The target is a bacterial catalase peroxidase.

Target sequence: MESFAFLEPVADGFRNYFKGPGSVPVEHLLVDKAQLLTLTAPEMTVLVGGLRVLGANAGGSRHGVFTDRPGVLTPDFFVNLLDMRTTWQPANGVYEGKDRQTGQQKWTATRVDLAFGSNAVLRALAEVYASADGQTKFVHDFVAAWTKVMNLDRYDLT

Starting minibinder sequence: PEYDEEYFMRVFLLFISLMRGKPGLYEELAGYFSEEELEDIRERSKIYKKIITDIVNNPEKYANQ

A model of the two together, with the target as the first chain:
């Protein structure tokens, strides 16, 4: 059997925000919804990261909006998620990202957002888009994934 | 609600459904939200549709920032 449980990364600055290796429903939720949209893991990754930095949240929520330029499509979600200067701690039903040196809160996140930093497969994808050469690839991959979803002609999605 | 992983994913899918303009997925998801939440999501989807349409039509504008 192939499951995300075998692909979870060892903690690397994301300690204390997951309950441990057996807490995998987040990754399964992502896979389940990717299958609903007939998306691959890379396609789901760019759509999540893209919609997050665009601010496509309910109620004006800032969860997962890891950017100083909301509304601009950049790989900032991935860059800031993977920034080693940020520590993540559970608080008030979500996760707070704080500057390691000053303690200043910079971000809030759900477990879905943090899976891109902790799950081995999702983190590998996040690292591609967070790289110095990742912006061009990210924008093109977002457009391709978005166009694919917008053109789906499946009966169960109508 | 916004702390629930399923809530996040339902909102994500609801935005996609609204921007596709097709009712099937919307009808399945709408029962999980209040009328106030649905109105907020509908209004926001119009904003994001404009932004993403510009990106799709002008990808090099954003790829080279």

All structures and outcomes here are computed predictions rather than measurements, and real binding may differ.

## Step 1: p.Val56Tyr

Val56, in the binder's third helix, rests against the target's Val143. The predicted outcome of p.Val56Tyr for target engagement is a loss, so the starting design remains the current lead. Tyrosine keeps that contact and reaches target Thr147, but its ring may be too bulky for this helical surface.

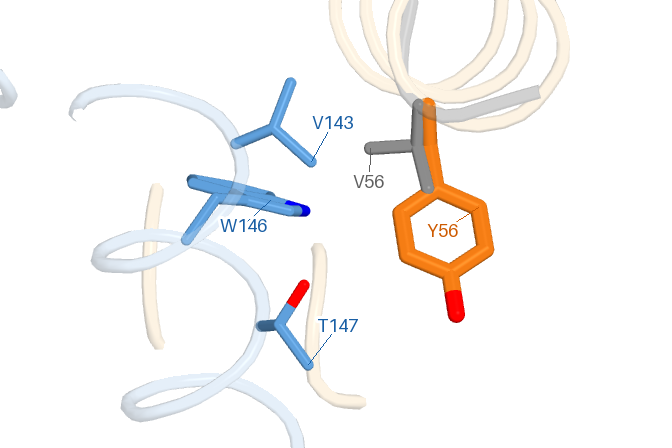
Close-up of p.Val56Tyr, with the old side chain gray, the new one orange, and target Val143, Trp146 and Thr147 blue. In every panel, a dashed line is a polar contact in that particular model; the text counts only contacts that most of the models share.

## Step 2: p.Ile51Phe

In the same binder helix, Ile51 grazes the target's Leu54 and Gly71. The p.Ile51Phe change is expected to lower affinity sharply. Phenylalanine brushes only Gly71, and binder Lys22, Pro23 and Gly24 lose hold of target Thr158, suggesting that the rigid ring shifts how the binder sits.

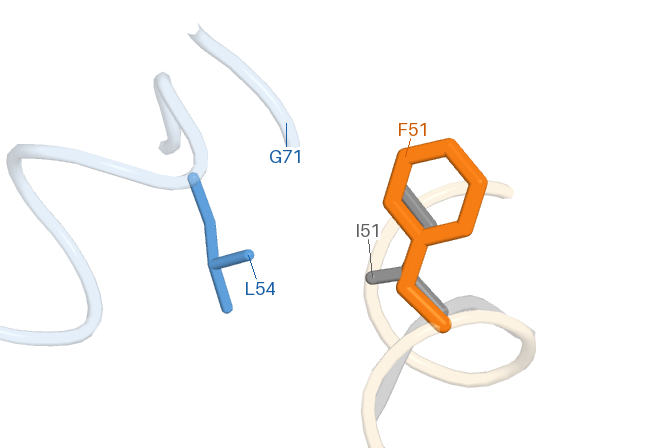
Close-up of p.Ile51Phe with target Leu54 and Gly71.

## Step 3: p.Tyr3Phe/p.Arg20Asn/p.Ala63Leu

Binder Tyr3, in the opening loop, touches target Gly93 and Val94. First-helix Arg20 hydrogen-bonds to the target backbone at Val149, Leu152 and Leu157, while fourth-helix Ala63 meets target Thr136 and Val139. Introduce these changes together and you get a decline in predicted binding.

Phe3 trades Gly93 for target His63, Asn20 keeps only the Val149 bond, and Leu63 loses a backbone hydrogen bond to Thr136. Asparagine's shorter reach may contribute, though no change is isolated.

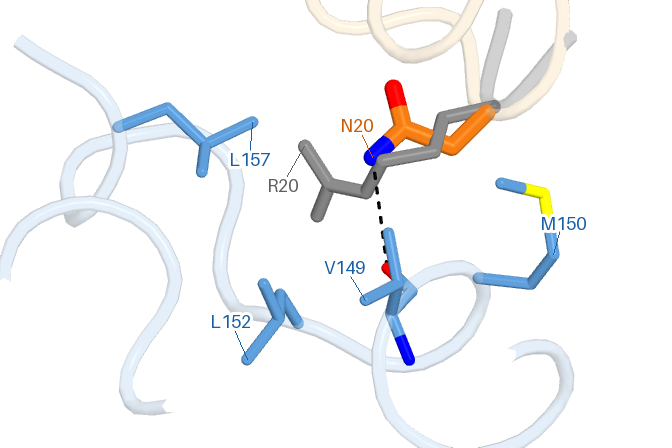
Close-up of p.Arg20Asn with target Val149, Met150, Leu152 and Leu157.

## Step 4: p.Ile52Trp

The binder's third-helix Ile52 nestles against target Leu54, Phe142 and Trp146. The p.Ile52Trp variant is predicted to bind far less avidly than the current lead. Tryptophan adds target Val143, Thr147 and Met150 but leaves Leu54, and contacts with target Thr158 fall away elsewhere. The large ring probably disturbs a snug fit.

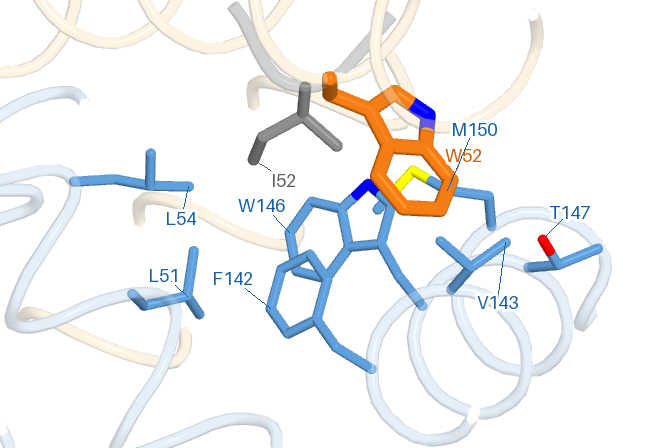
Close-up of p.Ile52Trp with target residues including Leu54, Phe142 and Trp146.

## Step 5: p.Met9Gln

Met9, in the binder's first helix, lies against target Leu30 and Lys33. Against the current lead, p.Met9Gln loses on predicted affinity. Glutamine touches target Leu29 instead. Although similar in length to methionine, its polar amide is probably a poor match for these greasy surroundings.

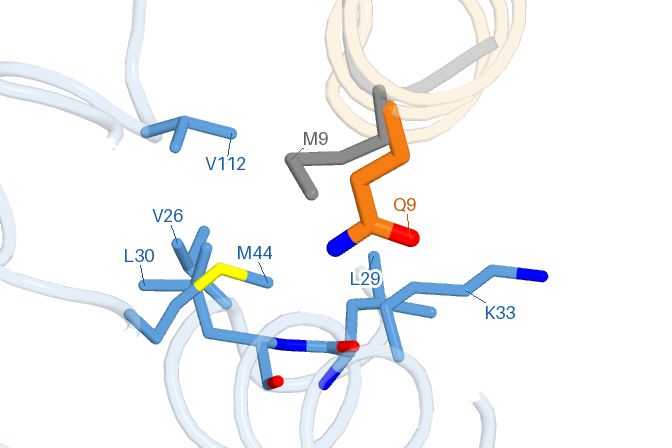
Close-up of p.Met9Gln with target residues including Leu29, Leu30 and Lys33.

## Step 6: p.Tyr7Glu/p.Phe8Tyr/p.Leu13His

Along the binder's first helix, Tyr7 skims target Ala58, Phe8 meets target Arg52 and Val112, and Leu13 contacts target Lys33, Leu36 and Leu37. Predicted affinity after these changes: greatly reduced. The binder can no longer be placed reliably, so its new contacts are unknown. Adding polar groups to a largely hydrophobic face is a plausible cause.

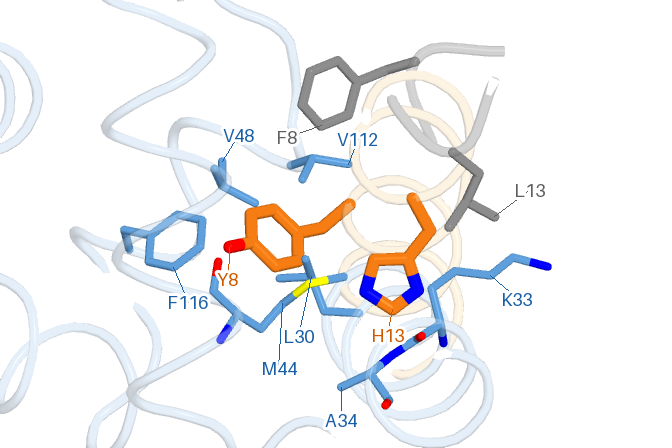
The p.Phe8Tyr/p.Leu13His changes laid onto the current lead's pose, near target Lys33, Met44 and Val112.

## Step 7: p.Ile16Leu

The binder's first-helix Ile16 lightly contacts target Leu37, Trp146, Val149 and Met150. The computed outcome of p.Ile16Leu is a loss of engagement. Leucine presses more closely on Trp146 and Val149, but binder residues 22 to 24 release target Thr158. Moving the side chain's branch point may nudge that segment away.

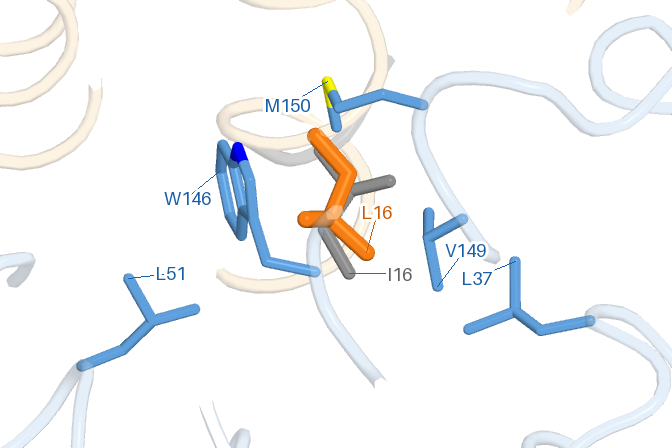
Close-up of p.Ile16Leu with target residues including Trp146 and Val149.

## Step 8: p.Glu5Lys/p.Arg20Glu/p.Lys22Gln

The binder's first-helix Glu5 forms a salt bridge with target Arg111, its Arg20 bonds to the target backbone, and its loop residue Lys22 touches target Thr158. Together these changes are expected to lower affinity steeply, and no dependable binding pose emerges. Lys5 could repel Arg111, and Glu20 cannot donate arginine's hydrogen bonds, but their effects cannot be separated.

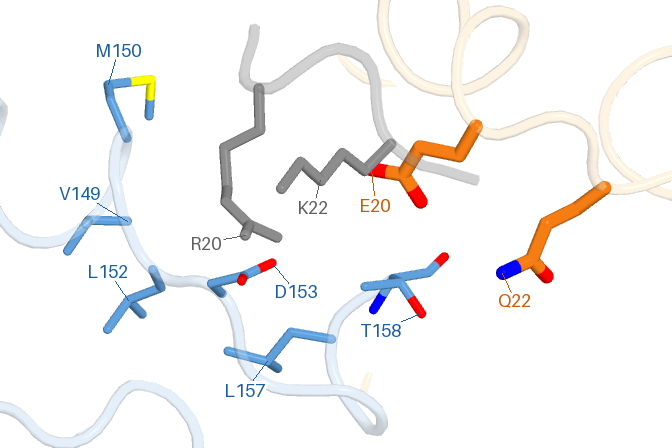
The p.Arg20Glu/p.Lys22Gln changes laid onto the current lead's pose, near target Val149, Leu152 and Thr158.

## Step 9: p.Arg44Gln

Arg44, in the binder's third helix, brushes the target loop at Asn57, Gly59 and Gly60. Introduce p.Arg44Gln and you get no clear shift in predicted binding, so arginine stays. Glutamine only skims target Gly55 and Asn57, suggesting that neither side chain contributes much.

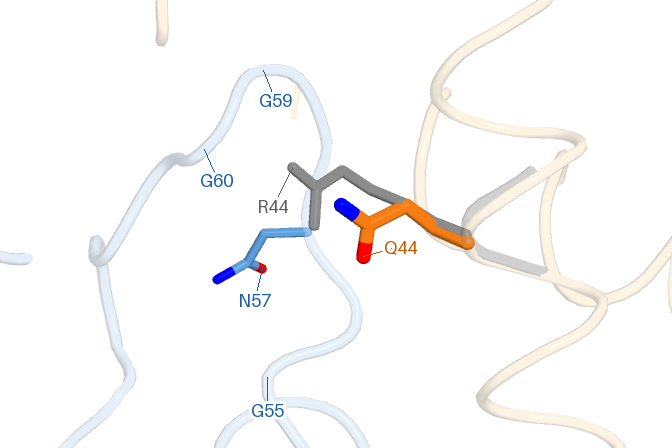
Close-up of p.Arg44Gln with target Gly55, Asn57, Gly59 and Gly60.

## Step 10: p.Glu5Ala

Besides pairing with target Arg111, binder Glu5 leans on target Val26 and Val112. The p.Glu5Ala variant is predicted to bind about as well as the current lead and is not kept. Alanine loses the salt bridge and makes only faint contacts. The charge pair seems dispensable, perhaps because water competes for both partners.

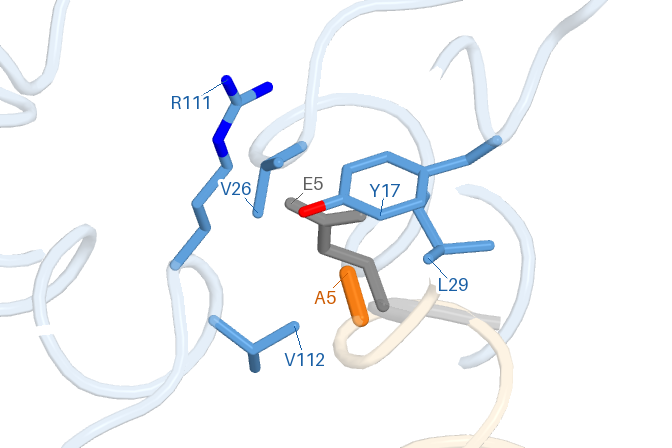
Close-up of p.Glu5Ala with target residues including Val26, Arg111 and Val112.

## Step 11: p.Val56Phe

Binder Val56, beside target Val143, now becomes phenylalanine. Against the current lead, this variant loses heavily on predicted affinity. The ring adds target Trp146 and Thr147, while binder Ile52 loses target Phe142. Since tyrosine also fares poorly here, aromatic bulk looks like the shared problem.

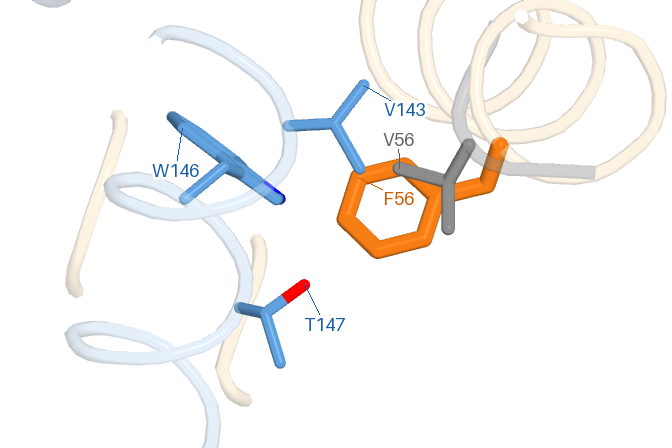
Close-up of p.Val56Phe with target Val143, Trp146 and Thr147.

## Step 12: p.Met9Phe

Phenylalanine replaces binder Met9, which touches target Leu30 and Lys33. Predicted affinity after p.Met9Phe: improved, making this variant the current lead.

The ring keeps those contacts and adds target Leu29, Met44 and Val112, although binder Lys22 and Pro23 let go of target Thr158. It probably fills a hydrophobic pocket that methionine only partly occupies, which also fits glutamine's poor showing.

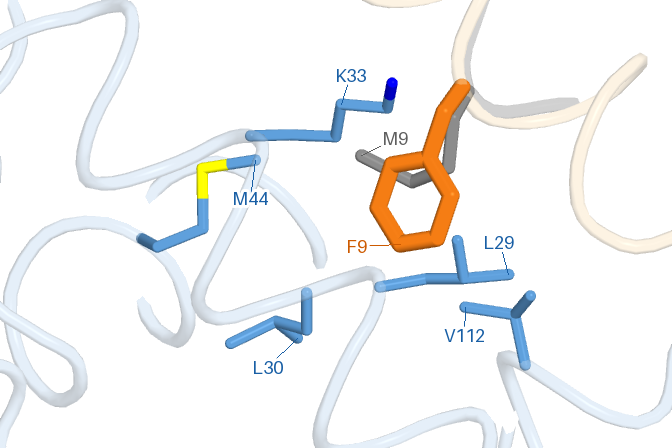
Close-up of p.Met9Phe with target Leu29, Leu30, Lys33, Met44 and Val112.

## Step 13: p.Phe9His

Histidine takes the place of the binder's new Phe9 in that pocket. The modelled outcome of p.Phe9His is a large loss of engagement. Target Leu29 and Lys33 stay in contact, but Leu30, Met44 and Val112 do not. A smaller, more polar ring apparently cannot supply the hydrophobic bulk this site favors.

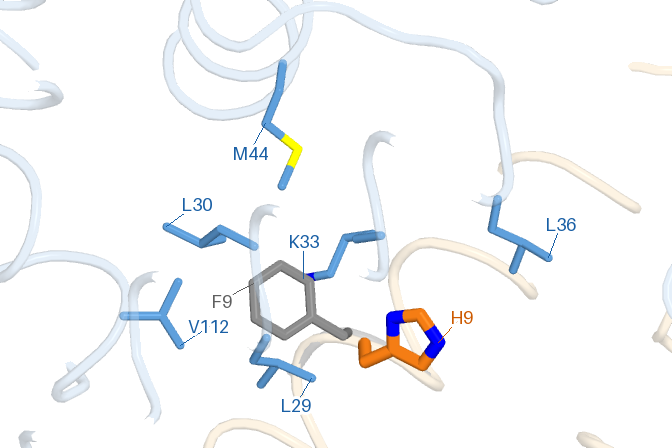
Close-up of p.Phe9His with target residues including Leu30, Met44 and Val112.

## Step 14: p.Phe15Tyr

The binder's first-helix Phe15 lies against the target loop at Ala56 and Asn57. The p.Phe15Tyr change is expected to raise affinity and joins Phe9 in the current lead.

Tyrosine preserves the ring contacts and adds a hydrogen bond to the Asn57 backbone. Loops often leave backbone groups available for pairing, so the hydroxyl plausibly explains the gain, though nearby contacts also rearrange.

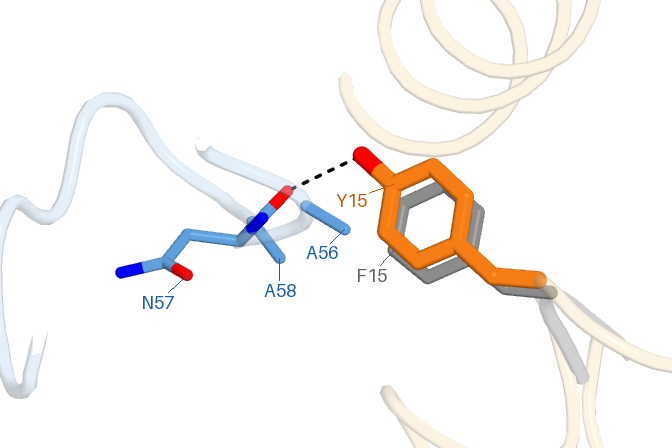
Close-up of p.Phe15Tyr with target Ala56, Asn57 and Ala58.

## Step 15: p.Glu28Lys

Glu28, in the binder's second helix, has no lasting contact with the target. Introduce p.Glu28Lys and predicted binding hardly shifts, so glutamate stays. Lysine finds no steady partner either, which probably explains why reversing the charge matters so little.

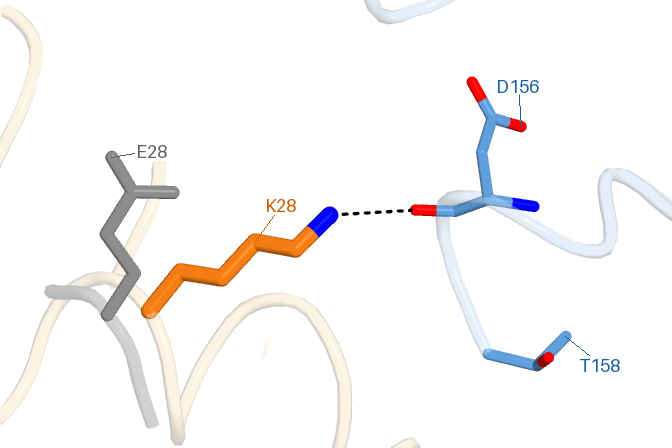
Close-up of p.Glu28Lys with target Asp156 and Thr158.

## Step 16: p.Arg20Phe

Binder Arg20 now touches target Val149 and Met150 and bonds to the backbone of Val149 and Leu152. The p.Arg20Phe variant is predicted to bind far less avidly than the current lead. Phenylalanine meets target Trp146, Val149 and Met150 without those bonds. Its rigid ring may fit too awkwardly to repay their loss.

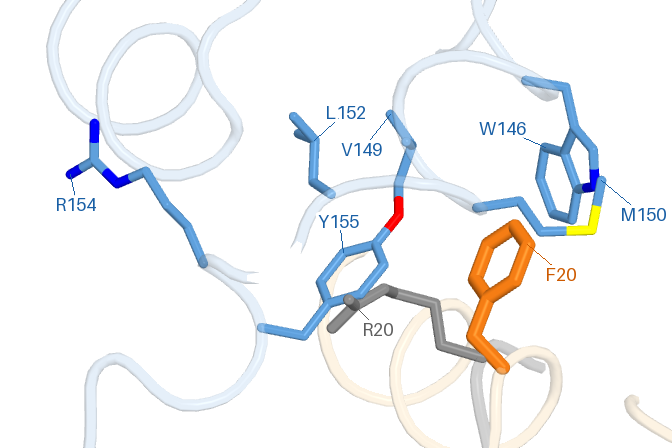
Close-up of p.Arg20Phe with target residues including Trp146, Val149 and Met150.

## Step 17: p.Asp4Thr/p.Arg20Val/p.Lys22Leu

Asp4, in the binder's opening loop, has no steady target partner. Binder Arg20 bonds to the target backbone at Val149 and Leu152, and binder Lys22 now also bonds at Leu152. Predicted affinity after these changes: improved, and all three enter the current lead.

Thr4 stays clear of the target, Val20 sits against target Trp146, Val149 and Met150, and Leu22 grazes target Leu37, Leu152 and Asp153. Compact valine may suit this hydrophobic patch better than phenylalanine, but the credit belongs to the combination.

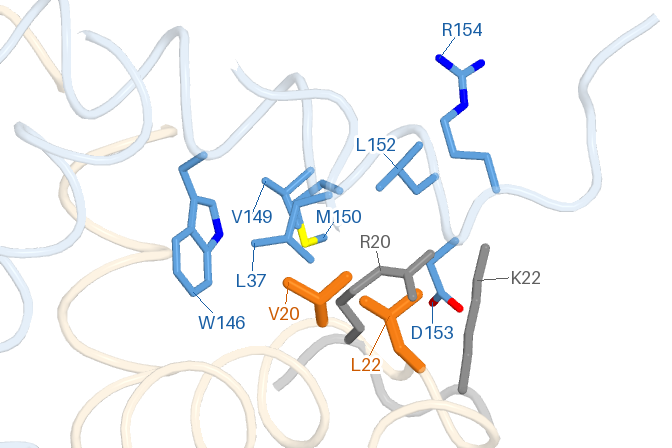
Close-up of p.Arg20Val/p.Lys22Leu with target residues including Trp146, Val149, Met150 and Leu152.

## Step 18: p.Ile51Leu

Binder Ile51 now rests on target Leu54. Against the current lead, p.Ile51Leu roughly ties on predicted affinity and is not kept. Leucine leaves Leu54 and only brushes target Gly71. Phenylalanine does the same at much greater cost, so these local contacts do not explain the difference.

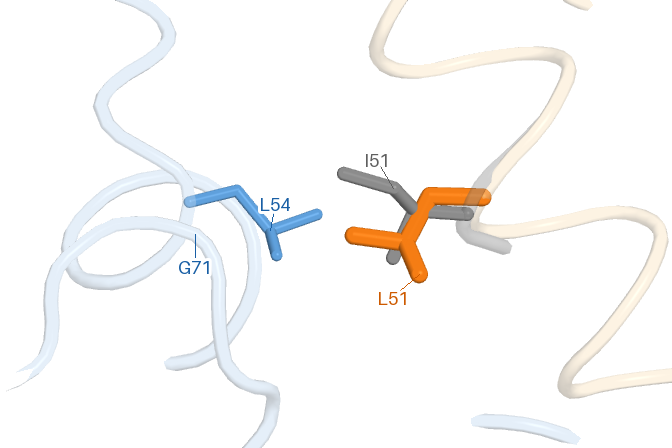
Close-up of p.Ile51Leu with target Leu54 and Gly71.

## What this target wants

The best design carries p.Asp4Thr/p.Met9Phe/p.Phe15Tyr/p.Arg20Val/p.Lys22Leu. It is predicted to bind far better than the starting design, with a confidently modelled interface.

Final sequence: PEYTEEYFFRVFLLYISLMVGLPGLYEELAGYFSEEELEDIRERSKIYKKIITDIVNNPEKYANQ

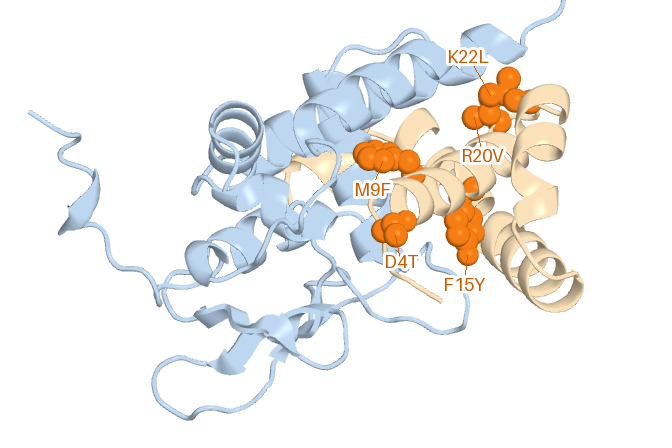
The final complex, with the target pale blue, the binder pale orange, and side chains that differ from the start as orange spheres.

The predictions favor a hydrophobic face on the binder's first helix, built from Phe8, Phe9, Phe12, Leu13, Ile16 and Met19. Position 9 does best with a large nonpolar ring, position 15 with a tyrosine that bonds to the target loop, and position 16 with isoleucine over leucine. Valine suits position 20, at least alongside Thr4 and Leu22.

Binder Tyr48, Ile51, Ile52, Ile55 and Val56 form a second gripping surface, where aliphatic side chains are favored at 51, 52 and 56. Beyond them, binder Glu60, Tyr62 and Ala63 add hydrogen bonds. The original charges at 5, 28 and 44 each appear replaceable.

The predictions argue against polar residues at 9, added polarity across the first helix's hydrophobic face, and aromatic rings at 20, 51, 52 and 56. A bigger side chain often touches more of the target, but it seems to help only where there is room for it.